Client: How does a nanobody grip a site where greasy side chains lie among small hydroxyl groups and backbone that needs hydrogen-bond partners? The target is a spore coat protein U domain-containing protein from Aeromonas.

Target sequence: MQILLLGAGPHHDIAVSGNLITIGGLTVDCQAEQRQEQTTISLYQTGAGISTSGPGAFVATVVIPPQQWPAASEQSNEDKPVALEPLPLNPDTVTLTLWPK

Starting nanobody: QWQLVESGGGLVQAGGSLRLSCTASGFILENYATGWYRQTAGNEREWVAFILPFGVIKYADSVEGRFTISRDNAKNTVYLQMNSLKPEDTAVYYCAAYRPSGSIEGNKKYWGQGTPVTVSS

A model of the two together, with the target as the first chain:
């Protein structure tokens, strides 16, 4: 996962495991959040903790690339149906930006 | 050698507009998260606007709706269009570029020398 620290800090503590990002007890599953178009997830500091909805100070911004699909030749097989699932998300294509507190 | 060079600062009346420019030499801005900080006397630098990887743009709440950040990759230049300026926007404005990394320790940061902006009432 590509990590970007803005400013001198301090920044929120994070845990990254594959496509999972955990900040303040909130876990973002980047594979589950991936869509056909680029997806941006913003995390905010609220009075109740870290949330995916504002208002509040920015904590983190997660940019997830669009879903990718098997090539047309791999999808076209006259004797069996094409799998209707996107390719697995490579976590190294995800950018995690941490905003200063 | 590489550098970031800011320009476009100056004195302007409240309600007026300025456009800041920051041109990089020695590296390609498109490969970096790029944006602007500002600093008032006696205070720490605060972020103003950033273009994050993949073209995601974020603004500080105090400037959203008034400032517009953009990048011209052919000119290797990032701009900050500042409209409806207030005396509170008076600061030294710094251009910054950040390279993402697979580790926190690998994050690299570059700064300009700053361009002063004064907004008179």
């Amino acid at each position: 996962m590509q990590i970007l620290l803005l400013g001198a800090g301090p920044h929120h503590d994070i845990a990254v495991s594959g496509n999972l990002i955990t900040i303040g007890g909130l876990t973002v599953d980047c594979q589950a959040e991936q869509r056909q178009e680029q997806t941006t997830i913003s995390l905010y500091q609220t009075g109740a903790g870290i949330s995916t909805s504002g208002p509040g100070a920015f904590v983190a911004t997660v940019v997830i690339p669009p879903q990718q699909w098997p090539a047309a030749s791999e999808q076209s097989n006259e004797d069996k149906p094409v799998a209707l699932e996107p390719l697995p998300l490579n976590p190294d294509t995800v950018t995690l930006t941490l905003w200063p507190k | 050698q590489w550098q970031l060079v800011e320009s476009g600062g100056g004195l302007v009346q409240a309600g007026g507009s300025l456009r800041l420019s920051c041109t990089a030499s020695g590296f390609i801005l498109e490969n970096y998260a790029t944006g602007w900080y500002r600093q008032t006397a006696g205070n720490e630098r605060e972020w103003v606007a950033f273009i994050l990887p993949f073209g995601v743009i974020k603004y500080a709440d105090s400037v959203e709706g008034r400032f517009t950040i953009s990048r011209d990759n052919a000119k290797n230049t990032v701009y900050l269009q500042m409209n409806s300026l207030k005396p509170e926007d008076t600061a030294v404005y710094y251009c910054a570029a950040y390279r993402p990394s697979g580790s926190i320790e690998g994050n690299k940061k570059y700064w300009g020398q700053g361009t002063p902006v004064t907004v008179s009432s």

Consultant: It has to match both kinds of chemistry. Here CDR3 hydrogen-bonds to the backbone of target Ile3 and Leu5, while CDR2 and the framework cover target Leu6, Phe58 and Trp99. Numbering is sequential along each chain. All structures and outcomes here are computed, with nothing measured at the bench.

Client: The first trial changes binder Leu52 to Met. The leucine rests against target Thr61, Thr97 and Trp99.

Consultant: That is predicted to be strongly deleterious. No reliable binding mode emerges, so I can only infer that this spot prefers leucine's shape to a longer, flexible chain.

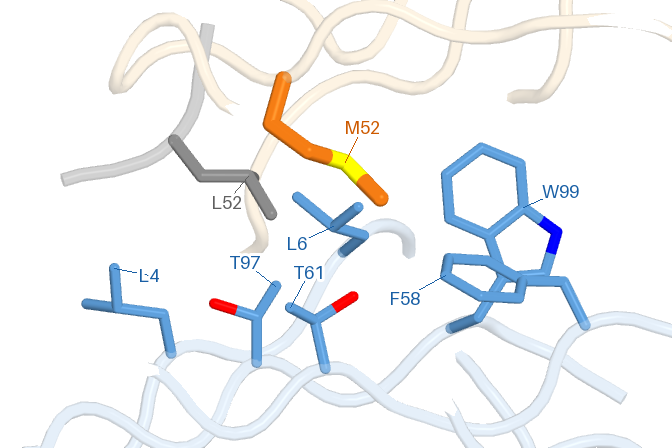
Leu52 to Met, with the old side chain gray, the new one orange, and target residues including Thr61, Thr97 and Trp99 blue. Only one of the repeated predictions is pictured each time, with dashes for its possible hydrogen bonds; the text goes by what most predictions agree on, which may be fewer bonds.

Client: What about Tyr98 to His in CDR3, where tyrosine touches target Leu4 and Leu6?

Consultant: It ranks higher and becomes the working design. Histidine keeps the Leu6 contact, and binder Pro53 now meets Leu4. A smaller polar ring may fit more comfortably.

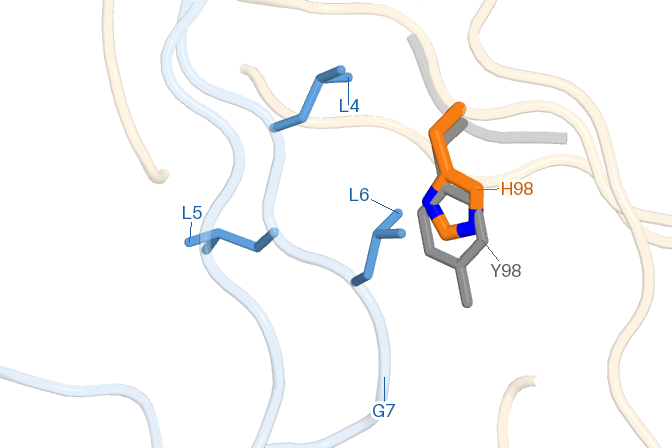
Tyr98 to His beside target Leu4 and Leu6.

Client: And Ser101 to Thr? This CDR3 serine pairs its backbone with that of target Ile3.

Consultant: The substitution is expected to reduce affinity, so serine stays. The hydrogen bond survives and neighbors gain contacts, which leaves the decline unexplained.

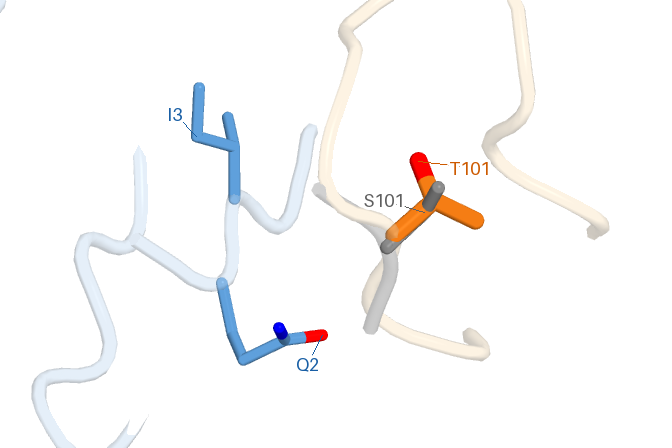
Ser101 to Thr near target Gln2 and Ile3.

Client: Next door, binder Pro100 lies against target Leu4. How does Pro100 to Tyr fare?

Consultant: The variant is predicted to bind more tightly and is carried forward. Tyrosine spans target Gln2, Ile3, Leu4 and Thr95 and hydrogen-bonds to Thr97. Bridging two strands probably outweighs the contacts lost by binder Ala33 and Pro53.

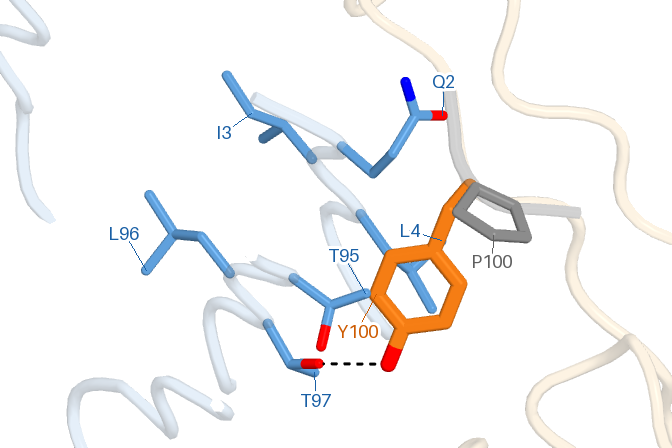
Pro100 to Tyr among target Gln2, Leu4, Thr95 and Thr97.

Client: In CDR2, Phe50 touches target Leu6. What does Phe50 to Ile do?

Consultant: It ranks far lower. Isoleucine meets target Trp99 instead, and binder Tyr37 and Trp47 also lose Leu6. The ring may organize the packing around that leucine.

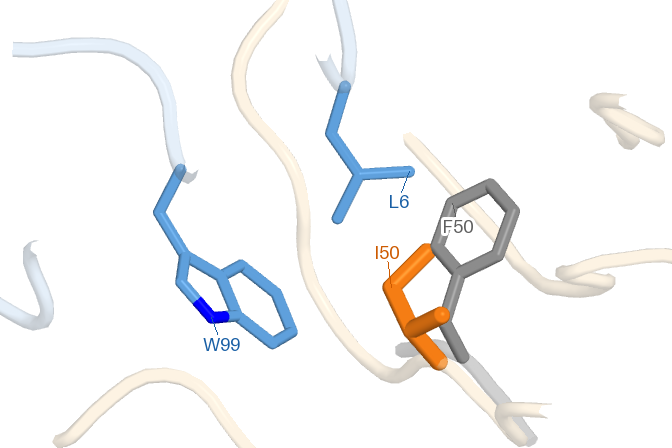
Phe50 to Ile with target Leu6 and Trp99.

Client: Then Lys58 to Ile? This CDR2 lysine hydrogen-bonds to target Ser42 and lies along Phe58, Thr61 and Trp99.

Consultant: That is expected to reduce affinity sharply, and the complex cannot be placed with confidence. A short, branched chain presumably lacks the reach, and it has no polar tip.

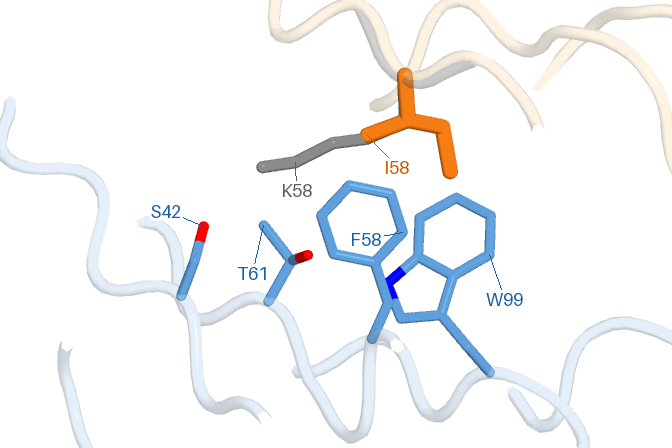
Lys58 to Ile, overlaid on the earlier design's pose, near target Ser42, Phe58 and Trp99.

Client: Suppose binder Leu52 to Thr comes with Ser101 to Val. The leucine contacts target Thr61, Thr97 and Trp99, and the serine bonds to Ile3.

Consultant: The pair ranks far lower, with no trustworthy structure to inspect. Both positions resist other substitutions singly, so either could be responsible.

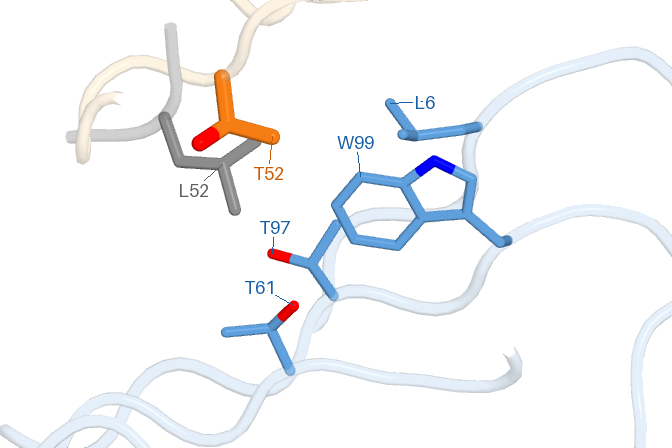
Leu52 to Thr near target Thr61, Thr97 and Trp99.

Client: Binder His98 now touches both target Leu4 and Leu6. What about His98 to Arg?

Consultant: It is predicted to be strongly deleterious. The binding geometry becomes uncertain, but a long, charged side chain plausibly sits poorly against two leucines.

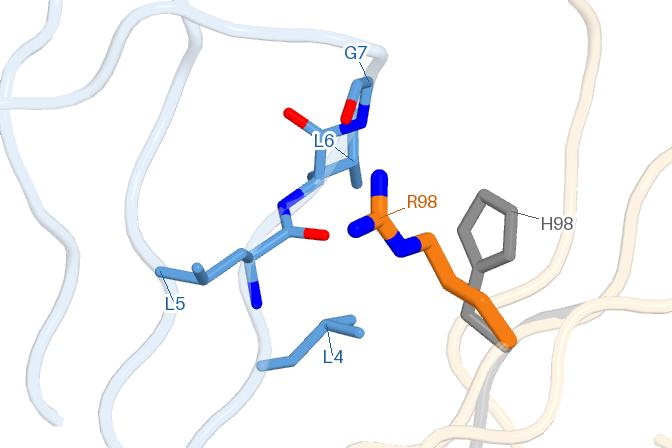
His98 to Arg, overlaid on the earlier design's pose, beside target Leu4 and Leu6.

Client: In CDR3, Arg99 to Lys accompanies Gly102 to Arg. Arg99 only grazes target Leu4, and Gly102 just brushes Met1 and Gln2.

Consultant: Together they are expected to enhance affinity, and both enter the working design. Lys99 remains peripheral, while Arg102 forms a salt bridge with target Asp92. That new contact is a plausible cause, though neither substitution is isolated.

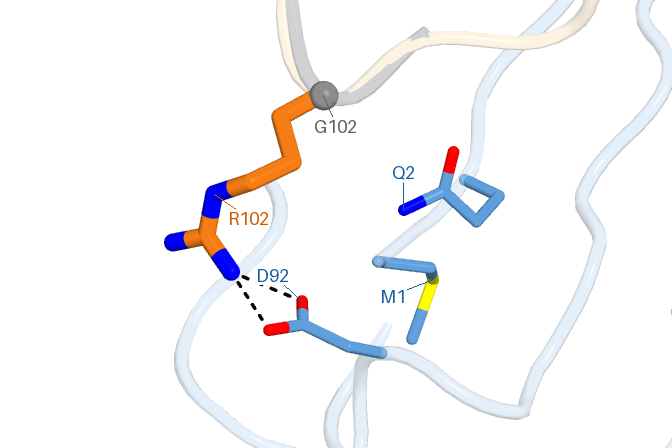
Gly102 to Arg with target Met1, Gln2 and Asp92.

Client: Back at the binder ring touching target Leu6, how does Phe50 to Leu compare?

Consultant: This variant is predicted to bind much more weakly. Leucine reaches target Leu6 and Trp99, but binder Tyr37 loses Leu6 and its hydrogen bond to target Gly7. Both aliphatic replacements disturb neighbors, suggesting that hydrophobicity alone is insufficient.

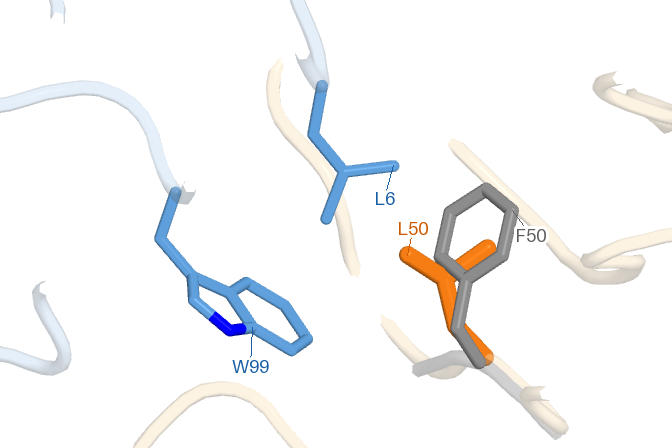
Phe50 to Leu with target Leu6 and Trp99.

Client: And binder Arg102 to Phe, where arginine pairs with target Asp92?

Consultant: It is predicted to be neutral, and arginine stays. Phenylalanine lies against target Met1, Gln2 and Asp92. The salt bridge seems dispensable when broader packing replaces it.

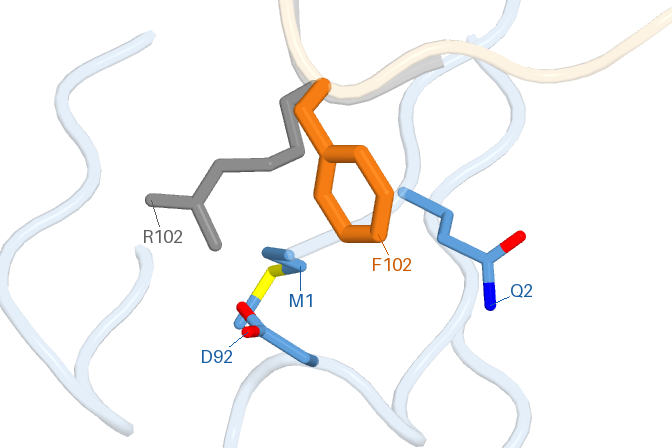
Arg102 to Phe near target Met1, Gln2 and Asp92.

Client: What if binder His98, against target Leu4 and Leu6, returns to Tyr?

Consultant: The reversion ranks lower. Tyrosine holds Leu4 but loses Leu6, and binder Phe54 and Tyr100 shed some packing. The larger ring may shift the surrounding fit.

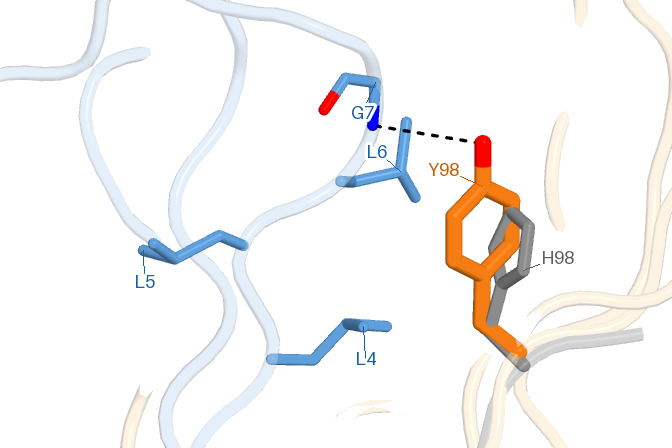
His98 to Tyr beside target Leu4 and Leu6.

Client: Consider binder His98 to Phe with Asn107 to Ile. Histidine contacts those same leucines, while asparagine touches target Leu4 and hydrogen-bonds to the backbone of Ile3 and Leu5.

Consultant: The combination is expected to reduce affinity greatly. Phe98 retains both leucines, and Ile107 lies along target Ile3 through Leu5 without the hydrogen bonds. Leaving that backbone unpaired may be costly, but this trial cannot divide the blame.

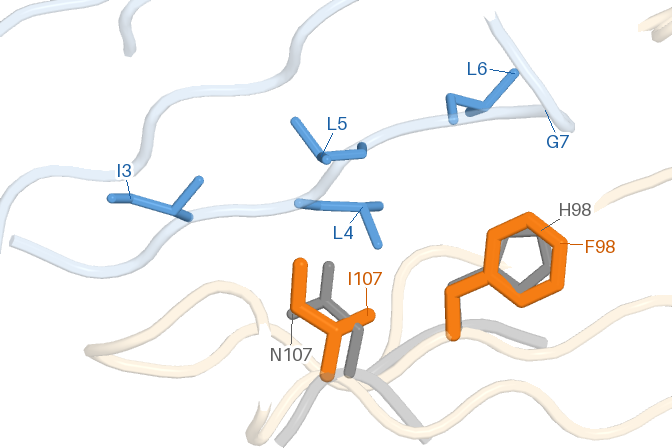
Asn107 to Ile and His98 to Phe along target Ile3 through Gly7.

Client: What of Phe54 to Gly in CDR2? Phenylalanine contacts target Gln38 and Val63, and its backbone hydrogen-bonds to Gln38.

Consultant: It is predicted to be beneficial and joins the working design. The backbone bond persists while the ring's packing disappears, so contacts do not explain the gain. Glycine might let the loop relax.

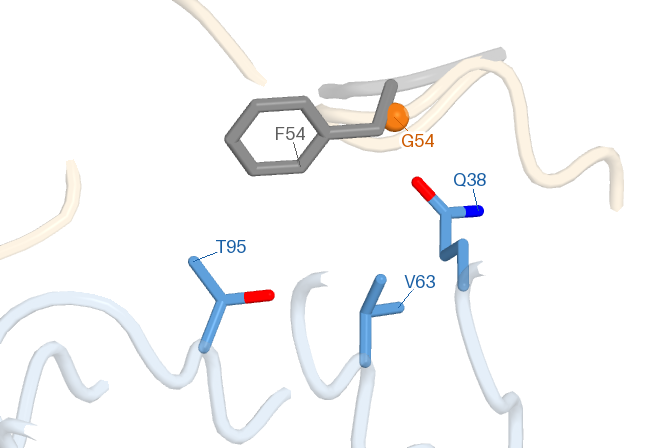
Phe54 to Gly near target Gln38 and Val63.

Client: Now binder Lys58 to Met with Tyr100 to Ala. Lysine bonds to target Ser42 and touches Phe58, Thr61 and Trp99. Tyrosine stretches from target Gln2, Ile3 and Leu4 to Thr95 and Thr97.

Consultant: This pair ranks lower. Methionine keeps only the two aromatic partners, and alanine only Gln2 and Leu4. Lost packing and hydrogen bonds at either position could contribute.

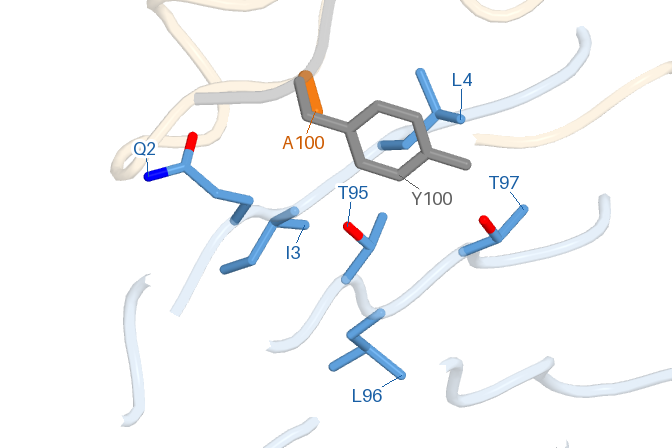
Tyr100 to Ala among target Gln2, Leu4, Thr95 and Thr97.

Client: How about binder His98 to Phe alone, at the contact with target Leu4 and Leu6?

Consultant: Much weaker binding is predicted. Both contacts remain, though binder Tyr37 loses Leu6, which hardly explains so large a drop. Histidine's size and polarity may both matter. This substitution could also account for the earlier result with Asn107 to Ile.

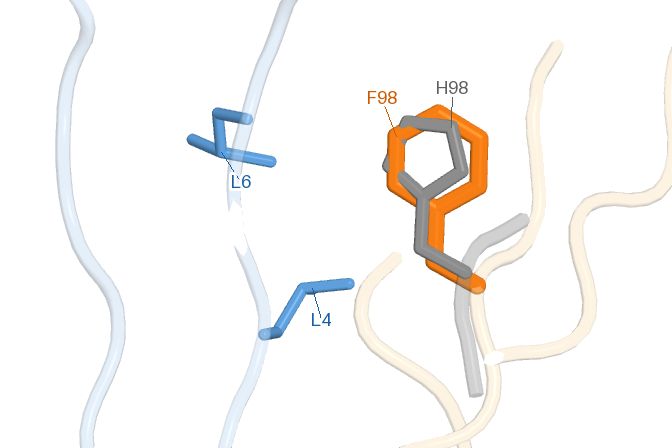
His98 to Phe beside target Leu4 and Leu6.

Client: And binder Tyr100 to Ala alone, where tyrosine links the target strands carrying Leu4 and Thr97?

Consultant: It is predicted to be deleterious. Alanine touches target Gln2 and Leu4 but gives up Ile3, Thr95 and Thr97, probably through lack of reach. The decline broadly resembles that of the pair containing Lys58 to Met, so methionine's own effect remains uncertain.

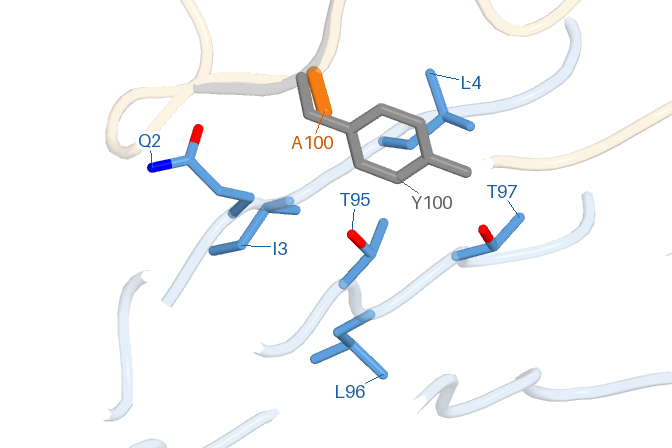
Tyr100 to Ala with target Gln2, Ile3, Leu4 and Thr97.

Client: Which design is best overall?

Consultant: The one carrying Phe54 to Gly, Tyr98 to His, Arg99 to Lys, Pro100 to Tyr and Gly102 to Arg. It ranks far higher than the start, with a confidently predicted interface.

Its sequence: QWQLVESGGGLVQAGGSLRLSCTASGFILENYATGWYRQTAGNEREWVAFILPGGVIKYADSVEGRFTISRDNAKNTVYLQMNSLKPEDTAVYYCAAHKYSRSIEGNKKYWGQGTPVTVSS

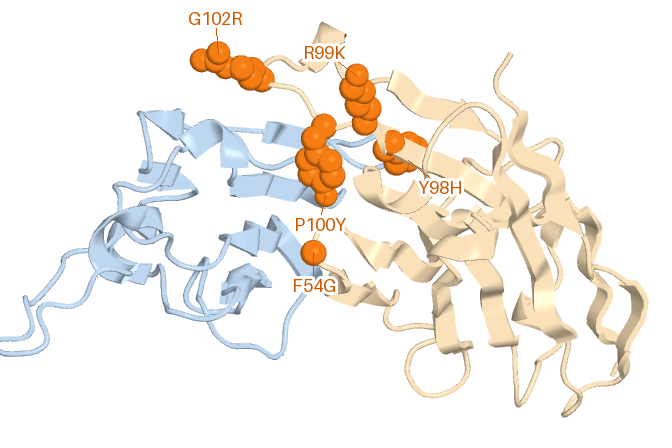
The final complex, with the target pale blue, the binder pale orange and side chains that differ from the start as orange spheres.

Client: So what does this target want from a binder?

Consultant: In CDR3, the predictions favor a compact, polar histidine at 98 against target Leu4 and Leu6, and a tyrosine at 100 reaching target Thr97. Binder Ser101 and Asn107 pair with the target's backbone, and either arginine or phenylalanine suits position 102, near target Asp92.

In CDR2, they favor aromatic Phe50 alongside framework Tyr37 and Trp47, leucine at 52 against target Trp99, glycine at 54, and a long lysine at 58 reaching target Ser42. They disfavor isoleucine or leucine at 50, methionine at 52, isoleucine at 58, larger rings or arginine at 98, alanine at 100 and threonine at 101. Even on this greasy surface, shape and well-placed polar groups appear to count for more than added hydrophobicity.